A lone phenylalanine sits among the charged side chains of a helix on NADP-dependent mannitol dehydrogenase from Basidiomycota. That helix and the nearby loops form the site for a 114-residue nanobody.

Target: MAPGFTISFVNKTIIVTGGNRGIGLAFTRAVAAAGANVAVIYRSAKDAVEVTEKVGKEFGVKTKAYQCDVSNTDIVTKTIQQIDADLGAISGLIANAGVSVVKPATELTHEDFKFVYDVNVFGVFNTCRAVAKLWLQKQQKGSIVVTSSMSSQIINQSSLNGSLTQVFYNSSKAACSNLVKGLAAEWASAGIRVNALSPGYVNTDQTAHMDKKIRDHQASNIPLNRFAQPEEMTGQAILLLSDHATYMTGGEYFIDGGQLIW

Starting nanobody: QVQLVESGGGLVQVGGSLRLSCVVSGSIFDDDVVGWYRQAPGKRREMVADIYYNGSTNYAGSVKGRFTISRDNAKKTSYLQMNNVKPEDTGVYYCRLYNFLSYWGQGTQVTVSS

Predicted complex (target, then binder):
């Protein structure tokens, strides 16, 4: 037998919201590589079905993409029920969908607020609630990982001497991190664990276009002196979803290359 | 690589109409917010209109009722229909794509003549 520690999700179903791109796709691939059937929830990206199917073929597991606006309670409820019917009993959720609006605070509007908070706060809550309701009805245990951000705690720079102007995103991620604590406390007696995973700077299509001087400066403020790859978020998520993390609930786990300690 | 290219600018008479286009490449587009901004000579760049993935819109008070923002996700294009233009609408019009980072086009000049 090969030596080593392993985590298996064989015959388990994991939901990943926003699981068709960026960090979300890394989560989708990681849970599939561990043997999970994967439900990918996406909003509007036309390639989400093809991307999701490729993952299933690659790892020999069932995968399916579900178009669902997480801010719509009725659609989320129906989608969770459909996932359970299509892919089998849901054992875990990665609530990863998120949005931002980068604008000076003096230019932000109530519509910008609704856009950010409907996804990052209510959408996260809504999805967590729908899955937890199903688990409670079945008297089933489960694990939820919520993607927050280091921006729940610190303010990022957008230039060598200026702040990144995303106050609704920052505040929504702080609210999201606190949501995790409340849900964890409320659902602990049912064996439902809820934890936040808070990335630092990650190399994605979104960050690939940063000005090189700004990018290098941001990296120099990180003890590991680089941005993470999306795959470097997945080990903590896999652990938190597994039966090796049964005493971990209500936590916020920063994967930030040490940035918060400097 | 994300690129935004505006077109459709030019000369237009007071009370006339003009339609601007912004073609986006290197992005999914479908999930992003698209905005239009303008900058008059000697003034700061100001918001004109935003359109969200669900079709919701937001307009500056100075253009409400006269300008219409739309998007065609299949073509990865946003449009700004400018009706009943006024001299104060003169400026360089920029499209903006934003989510976690902000991307700007190079701009297209609109000049309103009497």
């Amino acid at each position: 037998m090969a030596p080593g520690f392993t985590i298996s999700f064989v015959n388990k179903t994991i939901i990943v919201t926003g699981g068709n791109r960026g960090i979300g796709l890394a989560f989708t691939r990681a849970v599939a590589a561990a043997g999970a059937n994967v439900a990918v929830i996406y909003r509007s990206a036309k390639d989400a079905v093809e991307v999701t199917e490729k993952v299933g073929k690659e790892f020999g597991v069932k995968t399916k993409a579900y178009q669902c606006d997480v801010s719509n309670t009725d659609i989320v409820t129906k989608t969770i029920q459909q996932i359970d019917a299509d892919l089998g009993a849901i054992s875990g959720l990665i609530a990863n969908a998120g949005v931002s609006v980068v604008k000076p605070a003096t230019e932000l509007t109530h519509e910008d607020f609704k856009f950010v908070y409907d996804v990052n706060v209510f959408g996260v809550f809504n999805t967590c609630r729908a899955v937890a309701k199903l688990w409670l009805q079945k008297q089933q245990k489960g694990s939820i990982v919520v993607t927050s951000s280091m921006s729940s705690q610190i303010i990022n720079q957008s230039s060598l001497n200026g702040s990144l102007t995303q106050v609704f995103y920052n505040s929504s991620k702080a609210a999201c991190s606190n949501l995790v604590k409340g849900l964890a406390a409320e659902w602990a007696s049912a064996g439902i664990r809820v934890n936040a995973l808070s990335p630092g700077y990650v190399n994605t299509d979104q960050t690939a276009h940063m000005d090189k001087k700004i990018r290098d400066h941001q990296a120099s403020n990180i003890p590991l002196n680089r941005f993470a790859q999306p795959e470097e978020m997945t080990g903590q998520a896999i652990l938190l979803l597994s039966d090796h993390a049964t005493y971990m609930t209500g936590g916020e786990y920063f994967i930030d290359g040490g940035q918060l300690i400097w | 690589q994300v690129q935004l290219v505006e077109s459709g600018g030019g000369l237009v008479q007071v009370g006339g109409s003009l339609r601007l286009s912004c073609v986006v490449s290197g992005s999914i587009f479908d999930d992003d917010v698209v905005g239009w901004y303008r900058q008059a000579p000697g003034k700061r760049r100001e918001m004109v209109a935003d359109i969200y993935y669900n079709g919701s819109t937001n307009y500056a008070g100075s253009v409400k009722g006269r300008f219409t923002i739309s998007r065609d996700n299949a073509k990865k294009t946003s449009y700004l229909q400018m009706n009943n233009v006024k001299p104060e609408d003169t400026g360089v019009y920029y499209c903006r794509l934003y989510n976690f980072l902000s991307y700007w086009g190079q701009g297209t000049q609109v000049t309103v003549s009497s």

All structures and outcomes here are model predictions, untested by experiment. Numbering runs sequentially along each chain, without an antibody scheme. Each variant makes two replacements in the reference, the best nanobody so far, so neither can be judged alone.

## Positions 53 and 57

Tyr53 to Phe and Thr57 to Ala each remove a hydroxyl from CDR2. The starting nanobody has no reliable placement on the target, so neither has known partners. Do they disrupt association?

Prediction: Yes, association is disrupted.

The variant is also unplaced, leaving no contacts to explain the result. The reference stays.

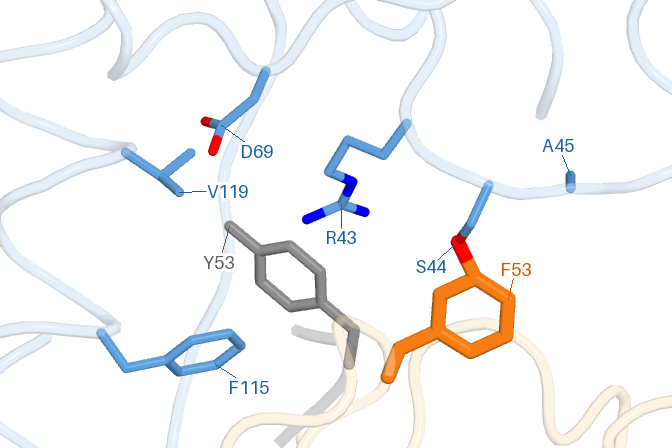
Tyr53 to Phe near target Arg43 and Phe115, with the old side chain gray, the new one orange and target residues blue. Throughout, dashed lines are the polar contacts of just the one model drawn; the discussion ignores those that don't recur across predictions.

## Positions 33 and 56

Still from the unplaced start, take Val33 to Thr in CDR1 and Ser56 to Arg in CDR2. Does this variant bind less or more avidly?

Prediction: More avidly.

A defined complex emerges. Arg56 forms a salt bridge with target Asp118, while Thr33 grazes target Phe115. The charge pair plausibly helps fix the orientation. This becomes the reference.

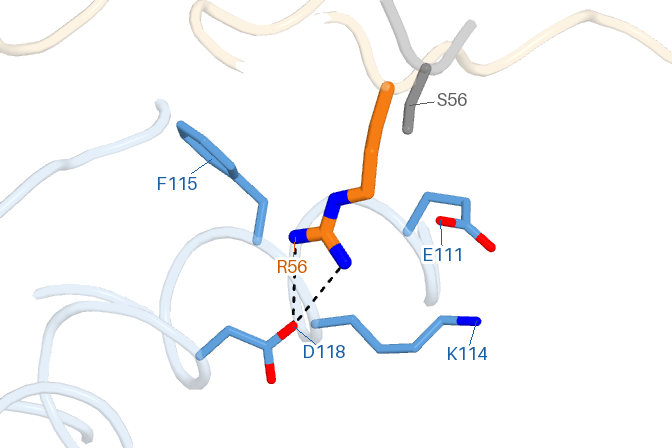
Ser56 to Arg, with target Lys114, Phe115 and Asp118.

## Positions 30 and 98

Next come Asp30 to Tyr and Tyr98 to Gly. Asp30 lies against target Ser44 and Ala45, with hydrogen bonds to Ser44 and the Lys46 backbone. Tyr98, in CDR3, rests on target Val101 and Lys103. Is the variant tighter or looser?

Prediction: Looser.

The complex loses definition. Tyrosine may fit poorly in aspartate's polar niche, and glycine leaves no side chain for packing. Neither is kept.

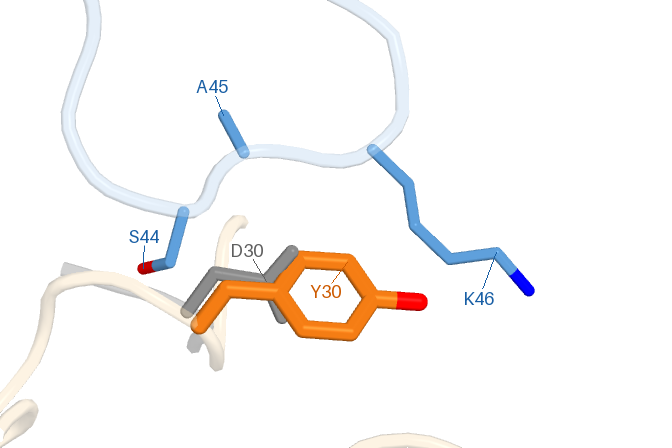
Asp30 to Tyr, with target Ser44, Ala45 and Lys46.

## Positions 50 and 54

In CDR2, Asp50 pairs with target Lys103, though it lies near the like-charged target Asp112. Asn54 just brushes target Asp69. Do Asp50 to Met and Asn54 to Asp disrupt association?

Prediction: Yes, association is disrupted.

No dependable arrangement remains. Methionine cannot form the salt bridge, and the new aspartate may repel target Asp69. The reference stands.

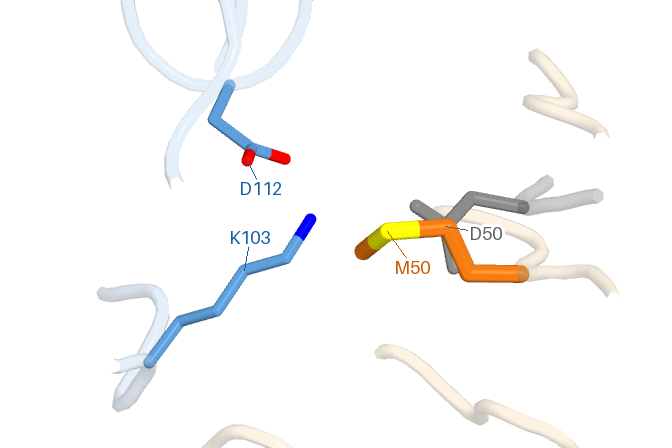
Asp50 to Met, with target Lys103 and Asp112.

## Positions 53 and 101

Consider Tyr53 to Ser and Leu101 to Met. Tyr53 leans on target Arg43 and Phe115, while Leu101, in CDR3, skims target Val102, Gln206 and Met210. Is binding less or more avid?

Prediction: More avid.

Ser53 hydrogen-bonds to target Arg43, and Met101 nestles against target Met210. Binder Tyr52, Asn54 and Arg96 gain contacts with target Asp112, Phe115 and Glu107 respectively, while CDR1 loses some with target Arg43 and Ser44. The smaller serine may let CDR2 settle closer. Both replacements carry forward.

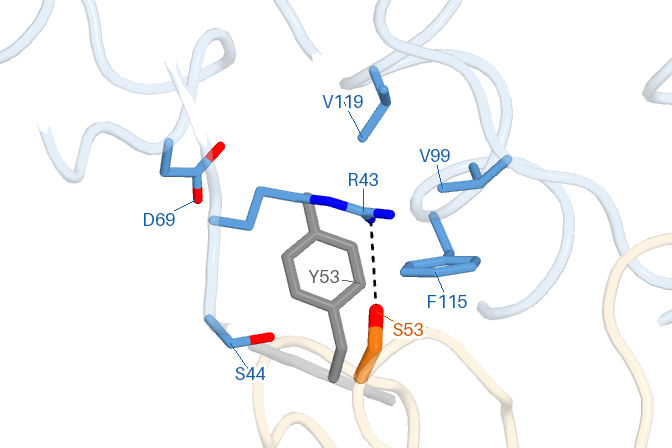
Tyr53 to Ser, with target Arg43 and Phe115.

## Positions 96 and 100

Arg96 to Asn and Phe100 to Asp both alter CDR3. Arg96 bonds to target Glu107 and the Val102 backbone. Phe100 sits against target Val99, Ser100, Tyr169 and Gln206. Tighter or looser?

Prediction: Much looser.

The model cannot place this variant with confidence. Likely costs are a lost salt bridge and a charge pushed into a partly nonpolar patch. Both are dropped.

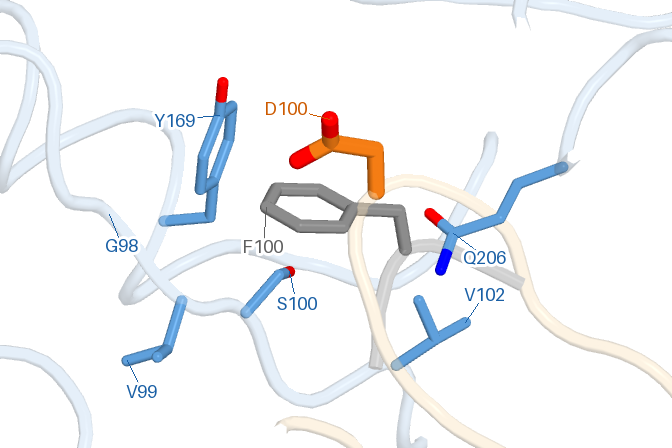
Phe100 to Asp, with target Val99, Ser100, Tyr169 and Gln206.

## Positions 28 and 31

In CDR1, Ile28 lies on target Arg21, and Asp31 makes only glancing contact with target Arg21 and Ser44. Do Ile28 to Phe and Asp31 to Glu disrupt association?

Prediction: No, association is promoted.

Phe28 covers both target Arg21 and Asp205. Glu31 forms salt bridges with target Arg21 and Arg43, probably thanks to its extra carbon of reach. Binder Asp30 also regains its backbone hydrogen bond to target Ser44. This is the new reference.

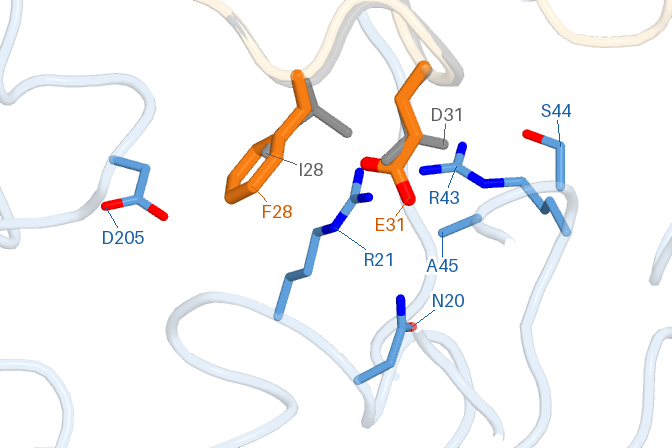
Asp31 to Glu and Ile28 to Phe, with target Arg21, Arg43 and Asp205.

## Positions 28 and 54

Now try Phe28 to Leu and Asn54 to Leu. Phe28 spans target Arg21 and Asp205, and Asn54 rests on target Phe115. Does the variant bind less or more avidly?

Prediction: Less avidly.

Leu28 reaches only target Arg21. Leu54 trades target Phe115 for Arg43 and Asp69, charged neighbours that probably suit a greasy side chain poorly. The reference is unchanged.

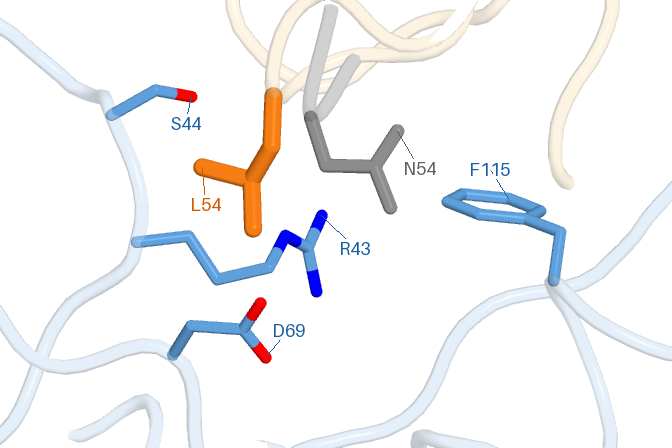
Asn54 to Leu, with target Arg43, Asp69 and Phe115.

## Positions 96 and 102

Binder Arg96 pairs with target Glu107, and binder Ser102 touches target Val102. With Arg96 to Lys and Ser102 to Asp, is binding tighter or looser?

Prediction: Much looser.

Lys96 keeps the charge but loses the salt bridge, merely grazing target Val102. Asp102 finds no lasting partner, and binder Phe100 loses most of its packing. The whole CDR3 loop seems to be unsettled, and neither replacement stays.

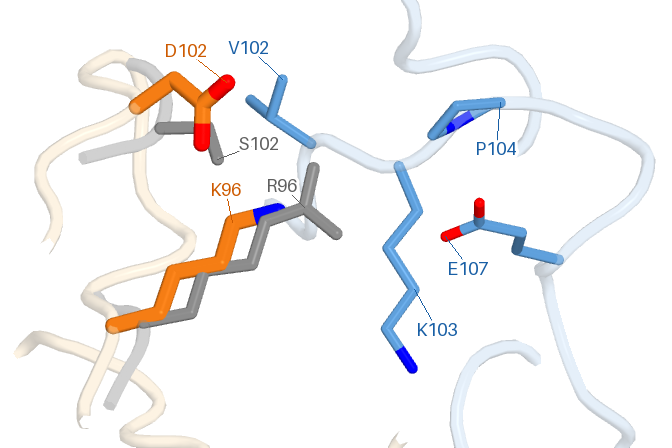
Arg96 to Lys and Ser102 to Asp, with target Val102, Lys103 and Glu107.

## Positions 98 and 102

Binder Tyr98 lies over target Val101 and Lys103, and binder Ser102 against target Val102. Do Tyr98 to Thr and Ser102 to Thr disrupt association?

Prediction: No, association is promoted.

Both threonines hydrogen-bond to the target's Val102 backbone, with Thr98 also packing against target Val101 and Thr102 against target Val102. A hydroxyl beside a methyl seems to suit this stretch of exposed backbone and valines. Although binder Arg96 now lies near the like-charged target Lys103, the variant becomes the reference.

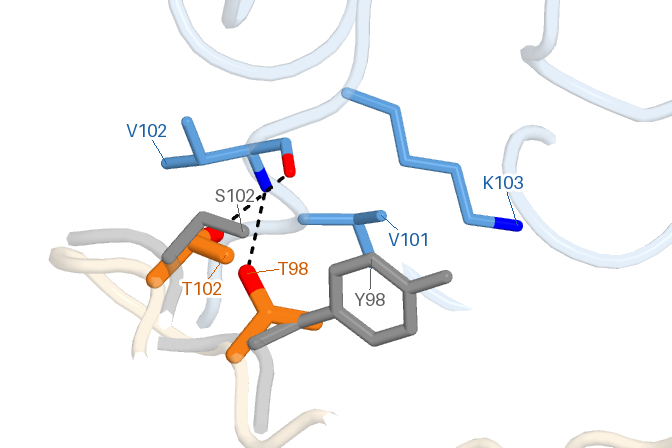
Tyr98 to Thr and Ser102 to Thr, with target Val101, Val102 and Lys103.

## Positions 28 and 100

Phe28 to Asp and Phe100 to Met remove two rings. The first contacts target Arg21 and Asp205, the second target Val99, Ser100, Tyr169 and Gln206. Is binding less or more avid?

Prediction: Far less avid.

Asp28 forms a salt bridge with target Arg21, but binder Asp30 loses its own, and the packing on target Asp205 disappears. Met100 keeps the same neighbours, so contacts explain little there, though a flat ring may fit them better. The reference holds.

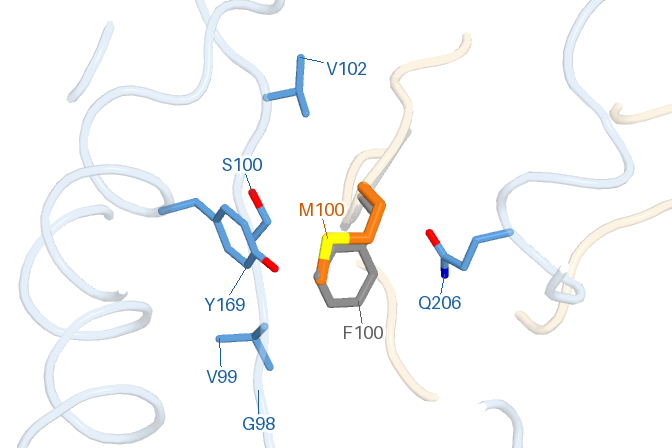
Phe100 to Met, with target Val99, Ser100, Tyr169 and Gln206.

## Positions 31 and 96

In the current reference, Glu31 pairs with target Arg21, and Arg96 presses against target Lys103 despite their shared charge. Do Glu31 to Tyr and Arg96 to Glu make a tighter or looser binder?

Prediction: Much looser.

The docking becomes uncertain. Glutamate might seem a better match for lysine, but tyrosine forfeits a salt bridge, and arginine may help shape CDR3. Neither is adopted.

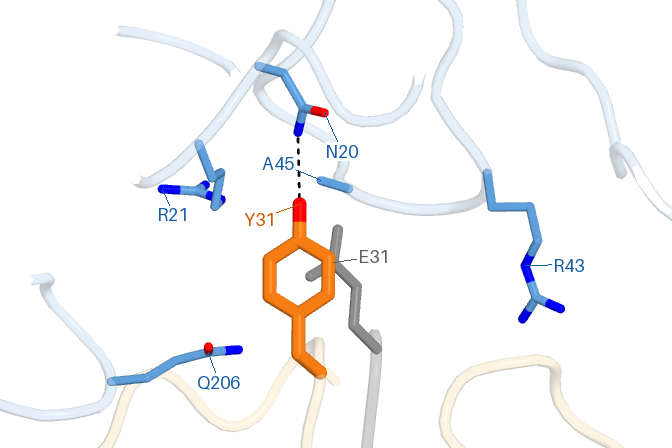
Glu31 to Tyr, with target Arg21 and Arg43.

## Positions 52 and 58

Tyr52 covers target Glu111, Asp112 and Phe115, hydrogen-bonding to Asp112's side chain and backbone. Asn58 hydrogen-bonds to target Thr109 and touches target Glu111. Do Tyr52 to Gln and Asn58 to Ile disrupt association?

Prediction: Yes, severely.

Gln52 still makes hydrogen bonds and touches target Phe115, but covers less of the helix. Ile58 stays on target Glu111 but cannot bond to Thr109. Distant contacts change too, including loss of binder Glu31's salt bridge, suggesting the nanobody shifts. The reference remains.

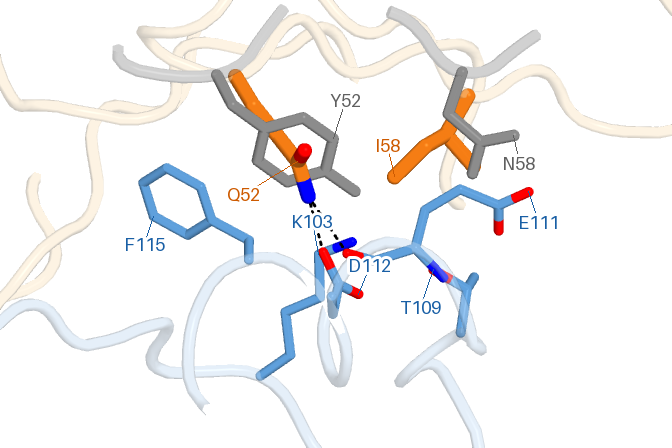
Tyr52 to Gln and Asn58 to Ile, with target Thr109, Glu111, Asp112 and Phe115.

## Positions 58 and 100

Take Asn58 to Arg and Phe100 to Ser. Asn58 meets target Thr109 and Glu111, while Phe100 occupies the patch by target Val99 and Tyr169. Does the variant bind less or more avidly?

Prediction: Far less avidly.

No clear binding mode survives. Serine is probably too small for the patch, and arginine may be too long to reproduce asparagine's hydrogen bond. Both are discarded.

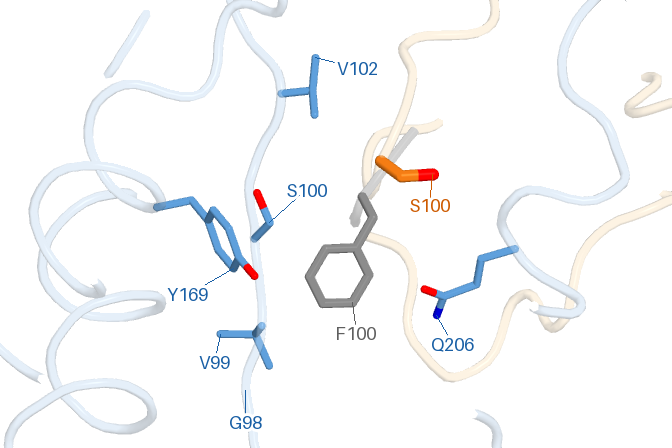
Phe100 to Ser, with target Val99, Ser100, Tyr169 and Gln206.

## Positions 50 and 54

Asp50 pairs with target Lys103 near Asp112, and Asn54 lies on target Phe115. With Asp50 to Ser and Asn54 to Gln, is the variant tighter or looser?

Prediction: Much looser.

Gln54 still touches target Phe115, but Ser50 has no stable partner. The missing salt bridge is the likelier cause, in line with the earlier methionine variant. The reference is retained.

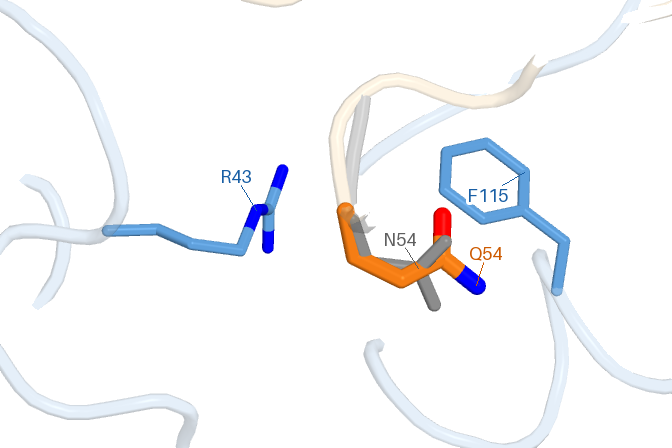
Asn54 to Gln, with target Arg43 and Phe115.

## What the predictions favor

The best design is the reference reached with the two CDR3 threonines. It carries Phe28, Glu31, Thr33, Ser53, Arg56, Thr98, Met101 and Thr102, and is predicted to bind far better than the start, with a confidently modelled interface.

Final nanobody: QVQLVESGGGLVQVGGSLRLSCVVSGSFFDEDTVGWYRQAPGKRREMVADIYSNGRTNYAGSVKGRFTISRDNAKKTSYLQMNNVKPEDTGVYYCRLTNFMTYWGQGTQVTVSS

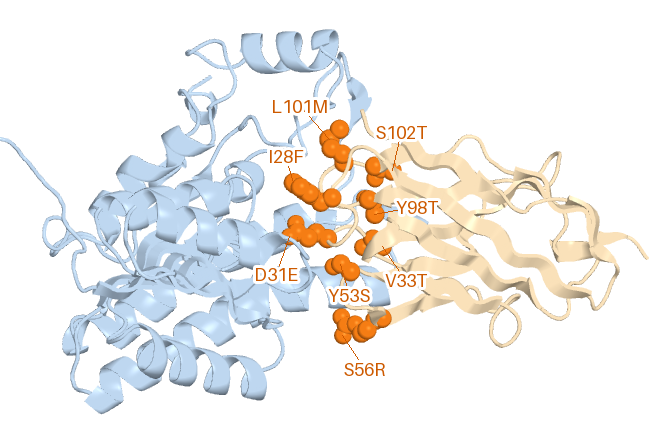
The final complex, with the target pale blue, the binder pale orange and side chains that differ from the start as orange spheres.

In CDR1, the predictions favor surrounding target Arg21 with an aromatic ring at 28 and acids at 30 and 31.

In CDR2, they favor Asp50 opposite target Lys103 and Arg56 opposite target Asp118. Tyr52 and Asn54 lie against target Phe115, while small polar side chains at 53 and 58 hydrogen-bond to target Arg43 and Thr109.

In CDR3, they favor Phe100 by target Val99 and Tyr169, and threonines at 98 and 102 along the target's Val102 backbone. Arg96 is worth keeping despite its positive neighbour, since every variant replacing it is predicted to bind much more weakly.

With the caveat that every replacement came in a pair, the predictions argue against removing the rings at 28, 52 and 100, neutralizing the acids at 30, 31 and 50, or adding acids to CDR3.